# Varying a minibinder against a halobacterial protein

The target was a pyridoxamine 5'-phosphate oxidase family protein from Halobacteria: MDEWTPSKDADAINGTKSRKDIEGADDTLGAIFPTKPGGIEFLRENNAWGFVNLNREPEFVLIYVSGSTKAVRYFARVQDIVPADVATLTRPAESYPQYDPSKSVVVFEPGTLQELTPEIQYREKTPYSLRYTTLGNVRDATGTDDLF

We began with this 93-residue minibinder: FKKLTIDEFAKLVESGSGDKELIVKNLVAYAKDENQNLFSELVDAIKEKLGMTDERLDKLFDKINDAPFGPSTDPDEYYKAIKEIGKELADIV

Structure prediction before any mutation:
Amino acid sequence: MDEWTPSKDADAINGTKSRKDIEGADDTLGAIFPTKPGGIEFLRENNAWGFVNLNREPEFVLIYVSGSTKAVRYFARVQDIVPADVATLTRPAESYPQYDPSKSVVVFEPGTLQELTPEIQYREKTPYSLRYTTLGNVRDATGTDDLF
Amino acid sequence: FKKLTIDEFAKLVESGSGDKELIVKNLVAYAKDENQNLFSELVDAIKEKLGMTDERLDKLFDKINDAPFGPSTDPDEYYKAIKEIGKELADIV
């Protein structure tokens, strides 16, 4: 894991999740983060997302994958949000190019990082950096402009 | 430089004042803001002011939706794209 090559043995993505089966109140807060496809390896290796600034306390995370995908593809439940310098990661946090000790890592509940079915396709809006949404919107969305 | 509110920035871009340096500096400042949601709102305001039917403008802003602050993303490429978008915004108006 000290090399930059992705490892299939470190794969936190735990299958798929039907959007209508996601439990929780409609007003449950979530955060949407965009990523290039290469950023998915952070998810797979760490069951987490970072390094980010948040000004609210989301209970779930969505990951929008850019490039040819252009869709909200992954969902996870938040276990904790910890300072970047104390996060438990596959590699030392300082070895990641984007490391910033003033930022946070969103740690996911084990087993909850899943690919959404159906994913929420790009339509008119992207999460450029960060968007907040609600669980009710996630269940009902037919495109990204229904989320934010 | 003066950090504009989102409304002030959108008006600056729409006005065609040509203050390229101020446009670029504000766009970068919002991209670096501790409240990351604000950058997304800034981009929305600009796209609304300039119209969503402009295919060139849509392609321009799609560049930054590929460059989050993720751990595997090259930060130099992200901020370079944001600076280029700021320069193009100044030239469009």
């Amino acid at each position: 894991m000290d090399e930059w090559t992705p490892s299939k043995d470190a794969d936190a993505i735990n299958g798929t999740k039907s959007r209508k089966d996601i439990e929780g109140a409609d007003d449950t807060l979530g955060a949407i983060f965009p990523t290039k496809p290469g950023g998915i390896e952070f998810l797979r290796e760490n069951n987490a997302w970072g390094f980010v600034n948040l000004n609210r306390e989301p209970e779930f995370v969505l990951i929008y994958v850019s490039g040819s995908t252009k869709a909200v593809r992954y969902f996870a439940r938040v276990q904790d949000i910890v300072p970047a310098d104390v996060a438990t990661l596959t590699r030392p946090a300082e070895s990641y190019p984007q490391y910033d000790p003033s930022k946070s890592v969103v740690v996911f509940e084990p087993g909850t990082l899943q690919e959404l079915t159906p994913e929420i396709q790009y339509r008119e809006k992207t999460p450029y950096s960060l968007r907040y949404t609600t669980l009710g919107n996630v269940r009902d969305a037919t495109g990204t402009d229904d989320l934010f | 430089f003066k950090k504009l509110t989102i409304d002030e920035f959108a008006k600056l871009v729409e006005s065609g004042s040509g203050d390229k340096e101020l446009i670029v500096k504000n766009l970068v400042a919002y991209a670096k803001d501790e409240n990351q949601n604000l950058f997304s709102e800034l981009v929305d305001a600009i796209k609304e002011k300039l119209g969503m039917t402009d295919e060139r403008l849509d392609k321009l802003f799609d560049k930054i939706n590929d460059a989050p602050f993720g751990p595997s993303t090259d930060p130099d490429e992200y901020y370079k794209a944001i600076k280029e978008i700021g320069k193009e915004l100044a030239d469009i108006v």

At the site, binder helices 3 and 4 lay against the target's T126–Y132 stretch, with several side chains gathered around Y128. The binder loop after helix 4 reached a second patch, including target F42, W49 and Q98. Every structure and binding outcome here was predicted by computation, and none was measured. Each design was compared with the template, meaning the best design up to that point.

## E34P/M52K/F69P

With E34P/M52K/F69P, the binder was predicted to bind far more tightly, and this became the template. Binder E34 had only grazed target N53, whereas the proline's backbone hydrogen-bonded to it. Binder P69 settled against target S129, which the phenylalanine had merely brushed, while K52 found no steady partner. The prolines may have steadied their loops, but no change was tested alone.

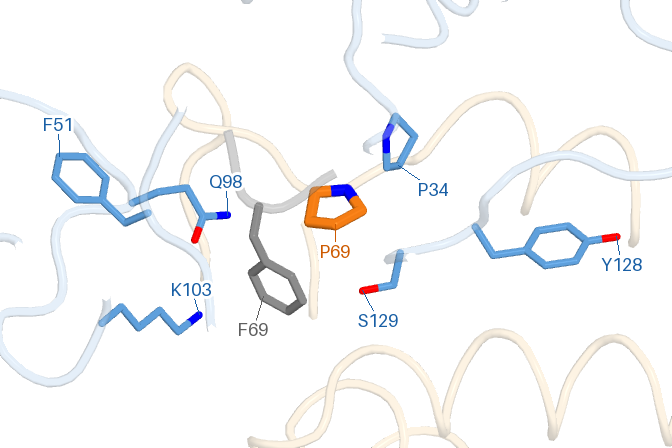
F69P near target F51, Q98 and S129, with the old side chain gray, the new one orange and target residues blue. Each close-up shows one of several predicted models, with close polar atoms joined by dashes; only those that persist from model to model count as bonds in the text.

## I64V/G70S

For I64V/G70S, predicted binding fell sharply, leaving no reliable pose. Binder I64 had rested against target Y128, and G70's backbone had hydrogen-bonded to target Q98. Valine has less reach than isoleucine and serine less backbone freedom than glycine, so either could have been responsible.

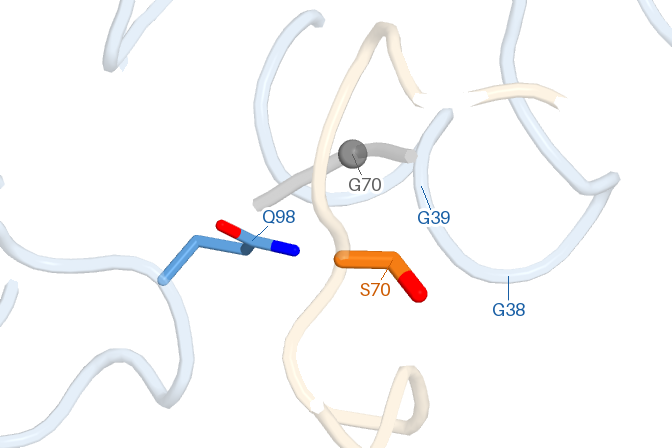
G70S overlaid on the template's pose, near target G38, G39 and Q98.

## Q36K/V43K

Had Q36K/V43K been adopted, the target would have been held far more weakly, according to the prediction. Binder Q36 had hydrogen-bonded to target N53 and S129, and V43 had leaned on target Y128. No convincing complex emerged, perhaps because long, charged lysines suited these close contacts poorly.

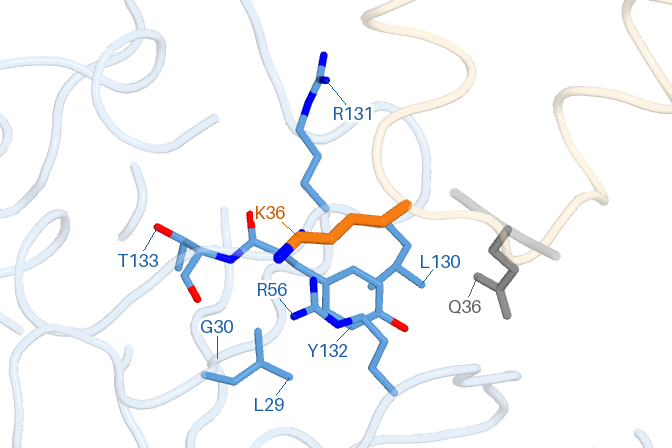
Q36K overlaid on the template's pose, near target R56, L130 and R131.

## N37E/K47Y

Against the template, N37E/K47Y was a predicted gain, and both changes were carried forward. Binder E37 packed against target Y132, which the asparagine had scarcely reached. Binder K47 had bonded to the backbone of target E124; the tyrosine hydrogen-bonded to E124 and also lay against K125. An aromatic ring plausibly made a better neighbor for that lysine than another positive charge.

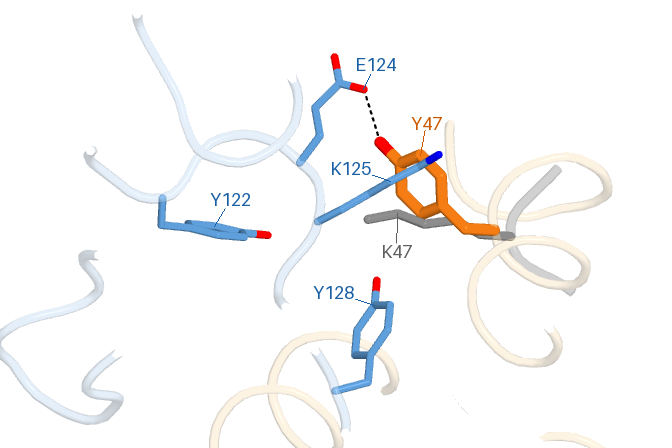
K47Y beside target Y122, E124 and K125.

## Q36L/P71V

With Q36L/P71V, the modelled binder bound far less tightly. Binder L36 still touched target L130 but could not make glutamine's side-chain hydrogen bonds to N53 and S129. Binder V71 kept the packing against target F42 and W49 and added backbone hydrogen bonds, so position 36 seemed the likelier cause.

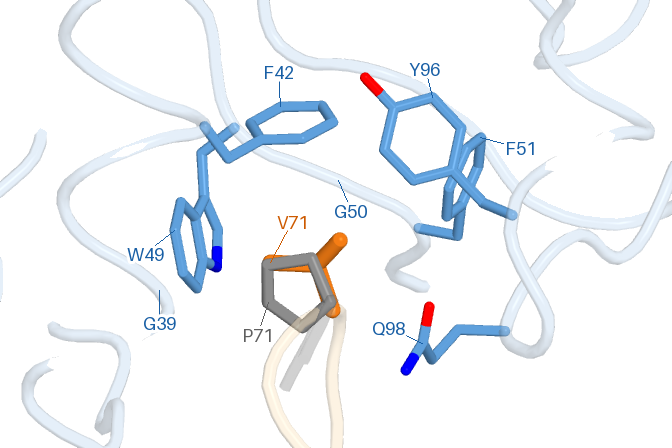
P71V among target F42, W49, G50 and Q98.

## E37G/S40D

For E37G/S40D, predicted binding increased, giving us a new template. Binder S40 had already bonded to the target backbone. The aspartate engaged the backbone of Y128, S129 and L130 and added a salt bridge to target R131, a natural partner for a carboxylate. Binder G37 gave up the packing against target Y132, while Q36 and K52 gained contacts, so the credit could not go to D40 alone.

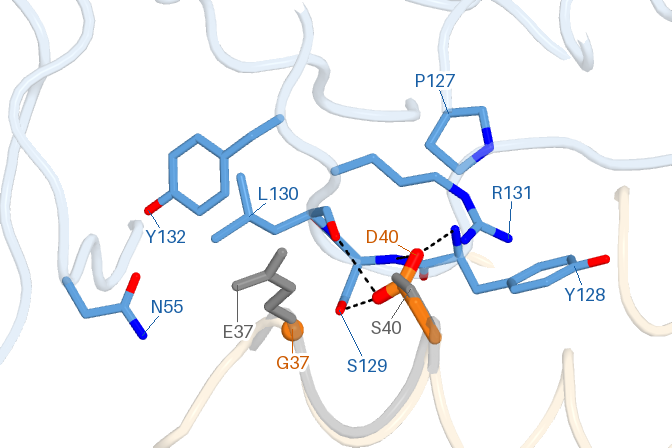
S40D and E37G along target P127 through Y132.

## D40N/Y47M

Adopting D40N/Y47M was predicted to weaken the hold on the target greatly. Neutral binder N40 kept several hydrogen bonds but lost the salt bridge to target R131. Binder M47 had no lasting contact where tyrosine had engaged target E124 and K125. Either loss could have contributed.

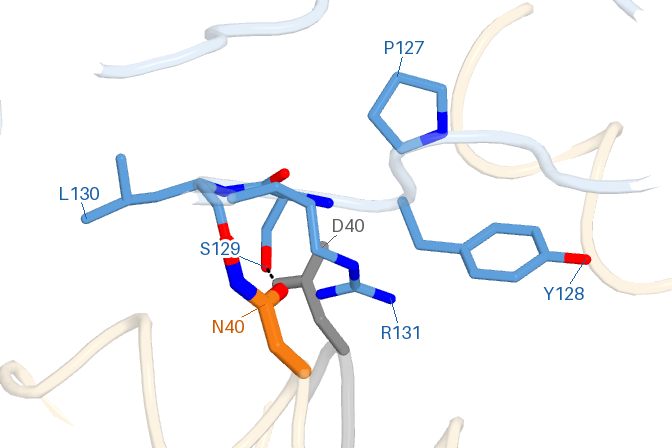
D40N beside target S129, L130 and R131.

## Q36I/D66Y/G70D

Relative to the template, Q36I/D66Y/G70D was a large predicted loss, with no dependable pose. Isoleucine lacked the amide that binder Q36 had offered to the target backbone at N53 and S129. Binder D66 had bonded to target K36 and G67, and G70 had skimmed target Q98. Lost bonds and added bulk were both possible causes.

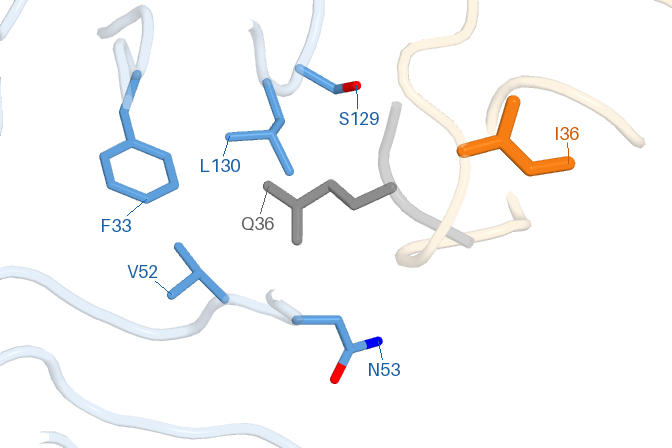
Q36I overlaid on the template's pose, near target V52, N53 and S129.

## Q36G/D40S

With Q36G/D40S, the binder was expected to bind much less tightly. Binder G36 retained only faint contacts in place of glutamine's network. Binder S40 still bonded to target S129 but made no salt bridge with R131. Since serine had served in earlier templates, suspicion fell more on the missing glutamine.

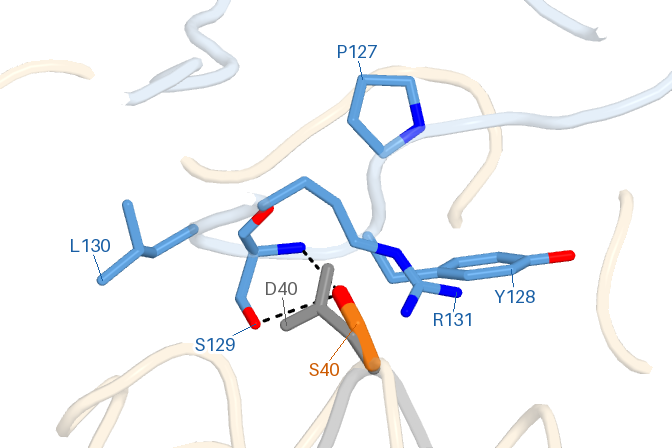
D40S beside target Y128, S129 and R131.

## K52M/D66Y/G70D

For K52M/D66Y/G70D, computed binding dropped steeply, and the binder could not be placed with confidence. Methionine could not reproduce binder K52's hydrogen bonds to target Y122 and E124. D66Y/G70D, near target K36, had now featured in two large losses, which implicated the pair without isolating it.

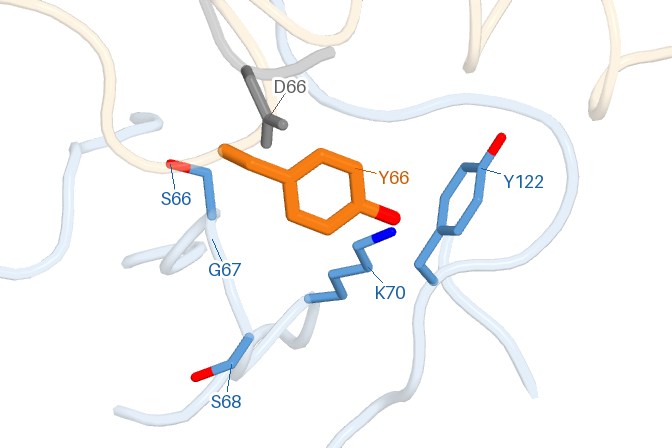
D66Y overlaid on the template's pose, near target S66, G67 and K70.

## N65L/P69S/P71M

Had N65L/P69S/P71M been kept, the predicted hold would have been far weaker. Binder N65 had hydrogen-bonded to target Y122 and T126, whereas leucine offered only packing. Binder S69 largely let go of target Q98, while M71 stayed against target F42 and W49. Lost polar bonds or a floppier loop might explain the result.

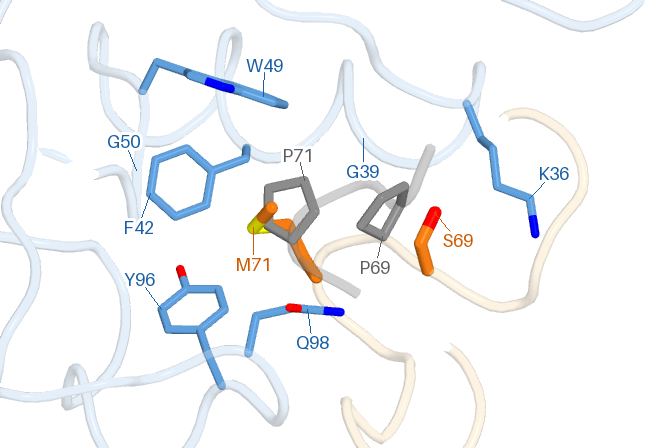
P71M and P69S near target F42, W49 and Q98.

## V43E/Y47F/P69L

Compared with the template, V43E/Y47F/P69L was a heavy predicted loss, and its pose was uncertain. Glutamate put a charge where binder V43 had met target Y128, phenylalanine dropped the hydroxyl of Y47, which had bonded to target E124, and leucine replaced a proline resting on target Q98. Any of these could have mattered.

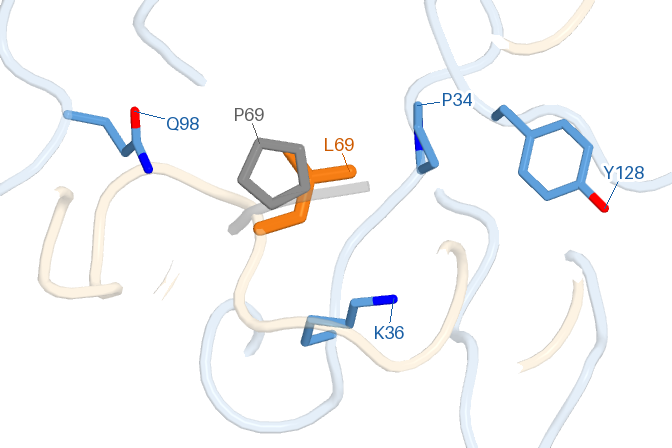
P69L near target P34, K36 and Q98.

## Q36S/G37Y

With Q36S/G37Y, the binder was predicted to bind far less tightly, and no trustworthy complex formed. Serine was probably too short to match binder Q36's bonds to target N53 and S129. Tyrosine also added bulk where binder G37 had lightly touched target S129 and L130.

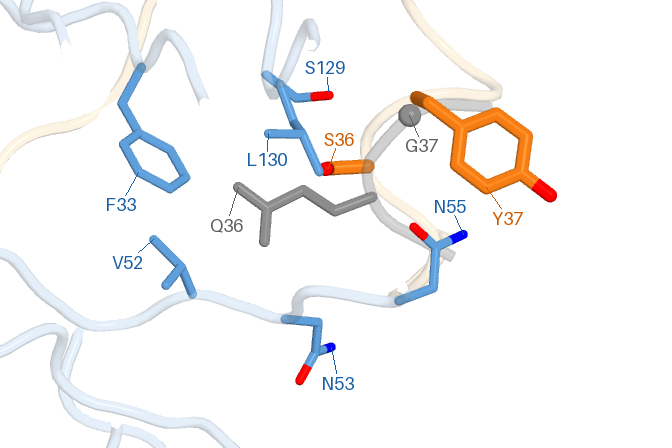
Q36S and G37Y overlaid on the template's pose, near target N53, S129 and L130.

## D40G/P75V

For D40G/P75V, predicted binding was about unchanged, and the template stayed. Binder G40 lost all of aspartate's side-chain contacts, yet its backbone bonded to target S129 and R131. Binder V75 rested on target Q98, where proline had met P97, and binder D44 gained a salt bridge to target K125. These contacts may have compensated; in any case, D40 was dispensable here.

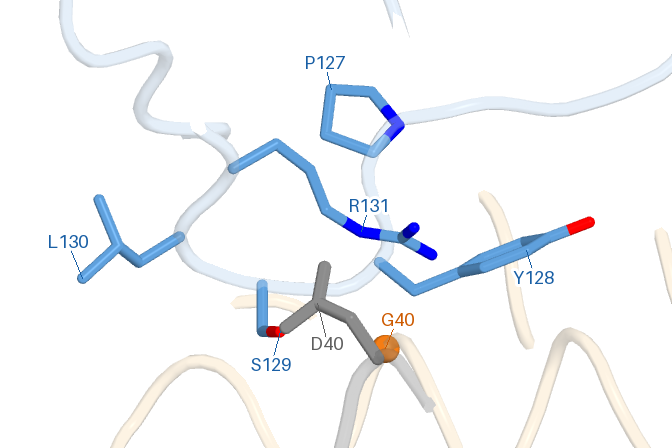
D40G beside target S129, L130 and R131.

## Y47K/D66Y/P68Y

Adopting Y47K/D66Y/P68Y was expected to weaken the hold on the target. Binder K47 bonded to target E124's backbone but lost the packing against K125, reversing part of an earlier gain. Binder Y66 traded hydrogen bonds to target K36 and G67 for packing, and Y68 kept target P34 while exchanging Y128 for S129. The new packing apparently did not repay the losses.

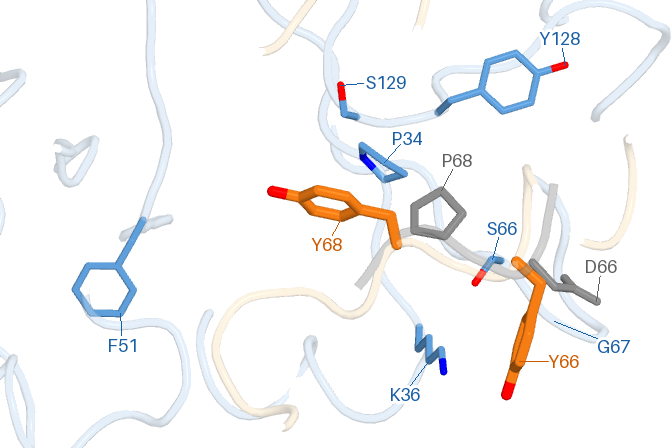
P68Y and D66Y near target P34, K36, G67 and S129.

## F39Y/I64F

Against the template, F39Y/I64F was a large predicted loss, without a credible pose. Binder F39 and I64 had both pressed against target Y128. Both replacements were bigger, suggesting little spare room around that ring.

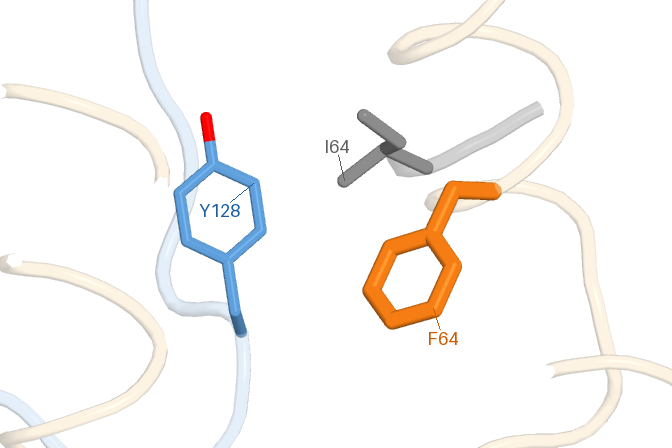
I64F overlaid on the template's pose, beside target Y128.

## D40R/D74K

With D40R/D74K, modelled binding was far weaker, and the binder's placement was unresolved. Arginine put a long, positive side chain where binder D40 had paired with target R131, so repulsion or crowding seemed likely. Binder D74 had only grazed target P97 and Q98, though its charge reversal could also have counted.

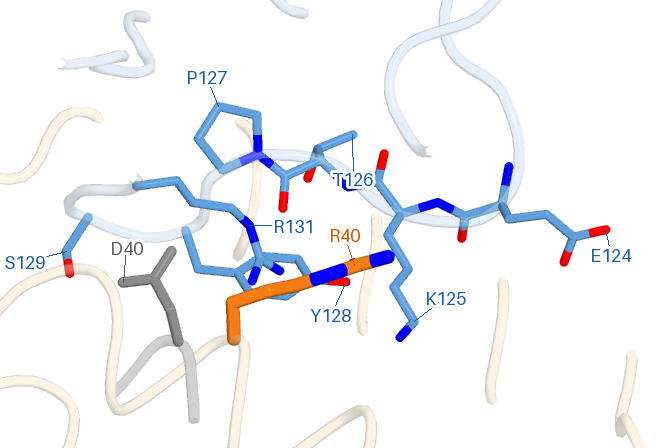
D40R overlaid on the template's pose, near target K125, Y128 and R131.

## P69G/G70S/S72D

For P69G/G70S/S72D, predicted binding decreased greatly, with no reliable complex. Binder P69 had rested on target Q98, while G70 and S72 had made only glancing contacts. Those contacts explained little; the loop's shape may have mattered more.

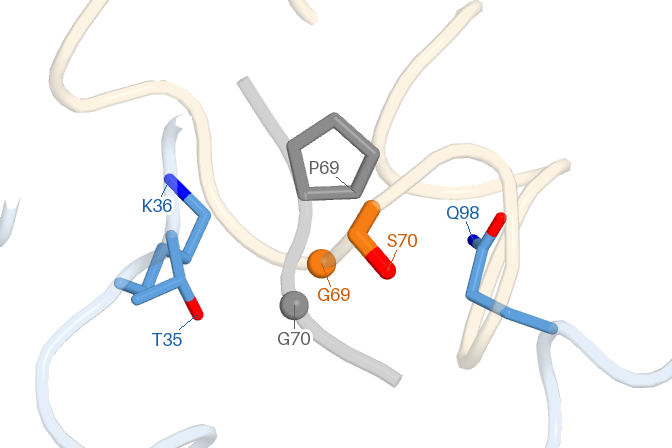
P69G and G70S overlaid on the template's pose, near target T35, K36 and Q98.

## The best design and what the target favored

The best design was the template reached with E37G/S40D: FKKLTIDEFAKLVESGSGDKELIVKNLVAYAKDPNQGLFDELVDAIYEKLGKTDERLDKLFDKINDAPPGPSTDPDEYYKAIKEIGKELADIV

It differed from the start by E34P/N37G/S40D/K47Y/M52K/F69P and was predicted to bind far more tightly, through a confidently modelled interface.

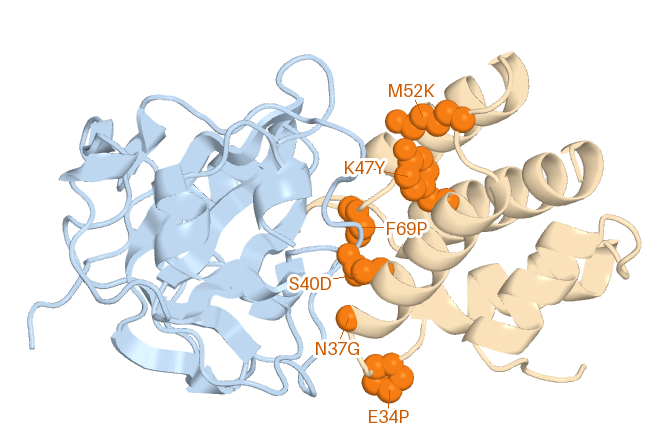
The whole final complex, with the target pale blue, the binder pale orange and side chains that differ from the start as orange spheres.

So what did this target want? Because changes always came in groups, the answers are inferences. The predictions favored a snug nonpolar cradle for target Y128, built from binder F39, V43, I64 and P68. Around it, they favored hydrogen-bonding side chains: binder Q36 for the target backbone at N53 and S129, N65 for target Y122 and T126, D66 for target G67, and Y47 and K52 toward target E124.

At binder position 40, aspartate suited target R131, although glycine did about as well alongside P75V. The predictions also favored prolines at binder positions 34 and 69, glycine at 70, and P71 against target F42 and W49.

They disfavored designs that replaced binder Q36, added charge or bulk around target Y128, faced target R131 with a positive side chain, or altered the binder's P69–G70–P71 loop.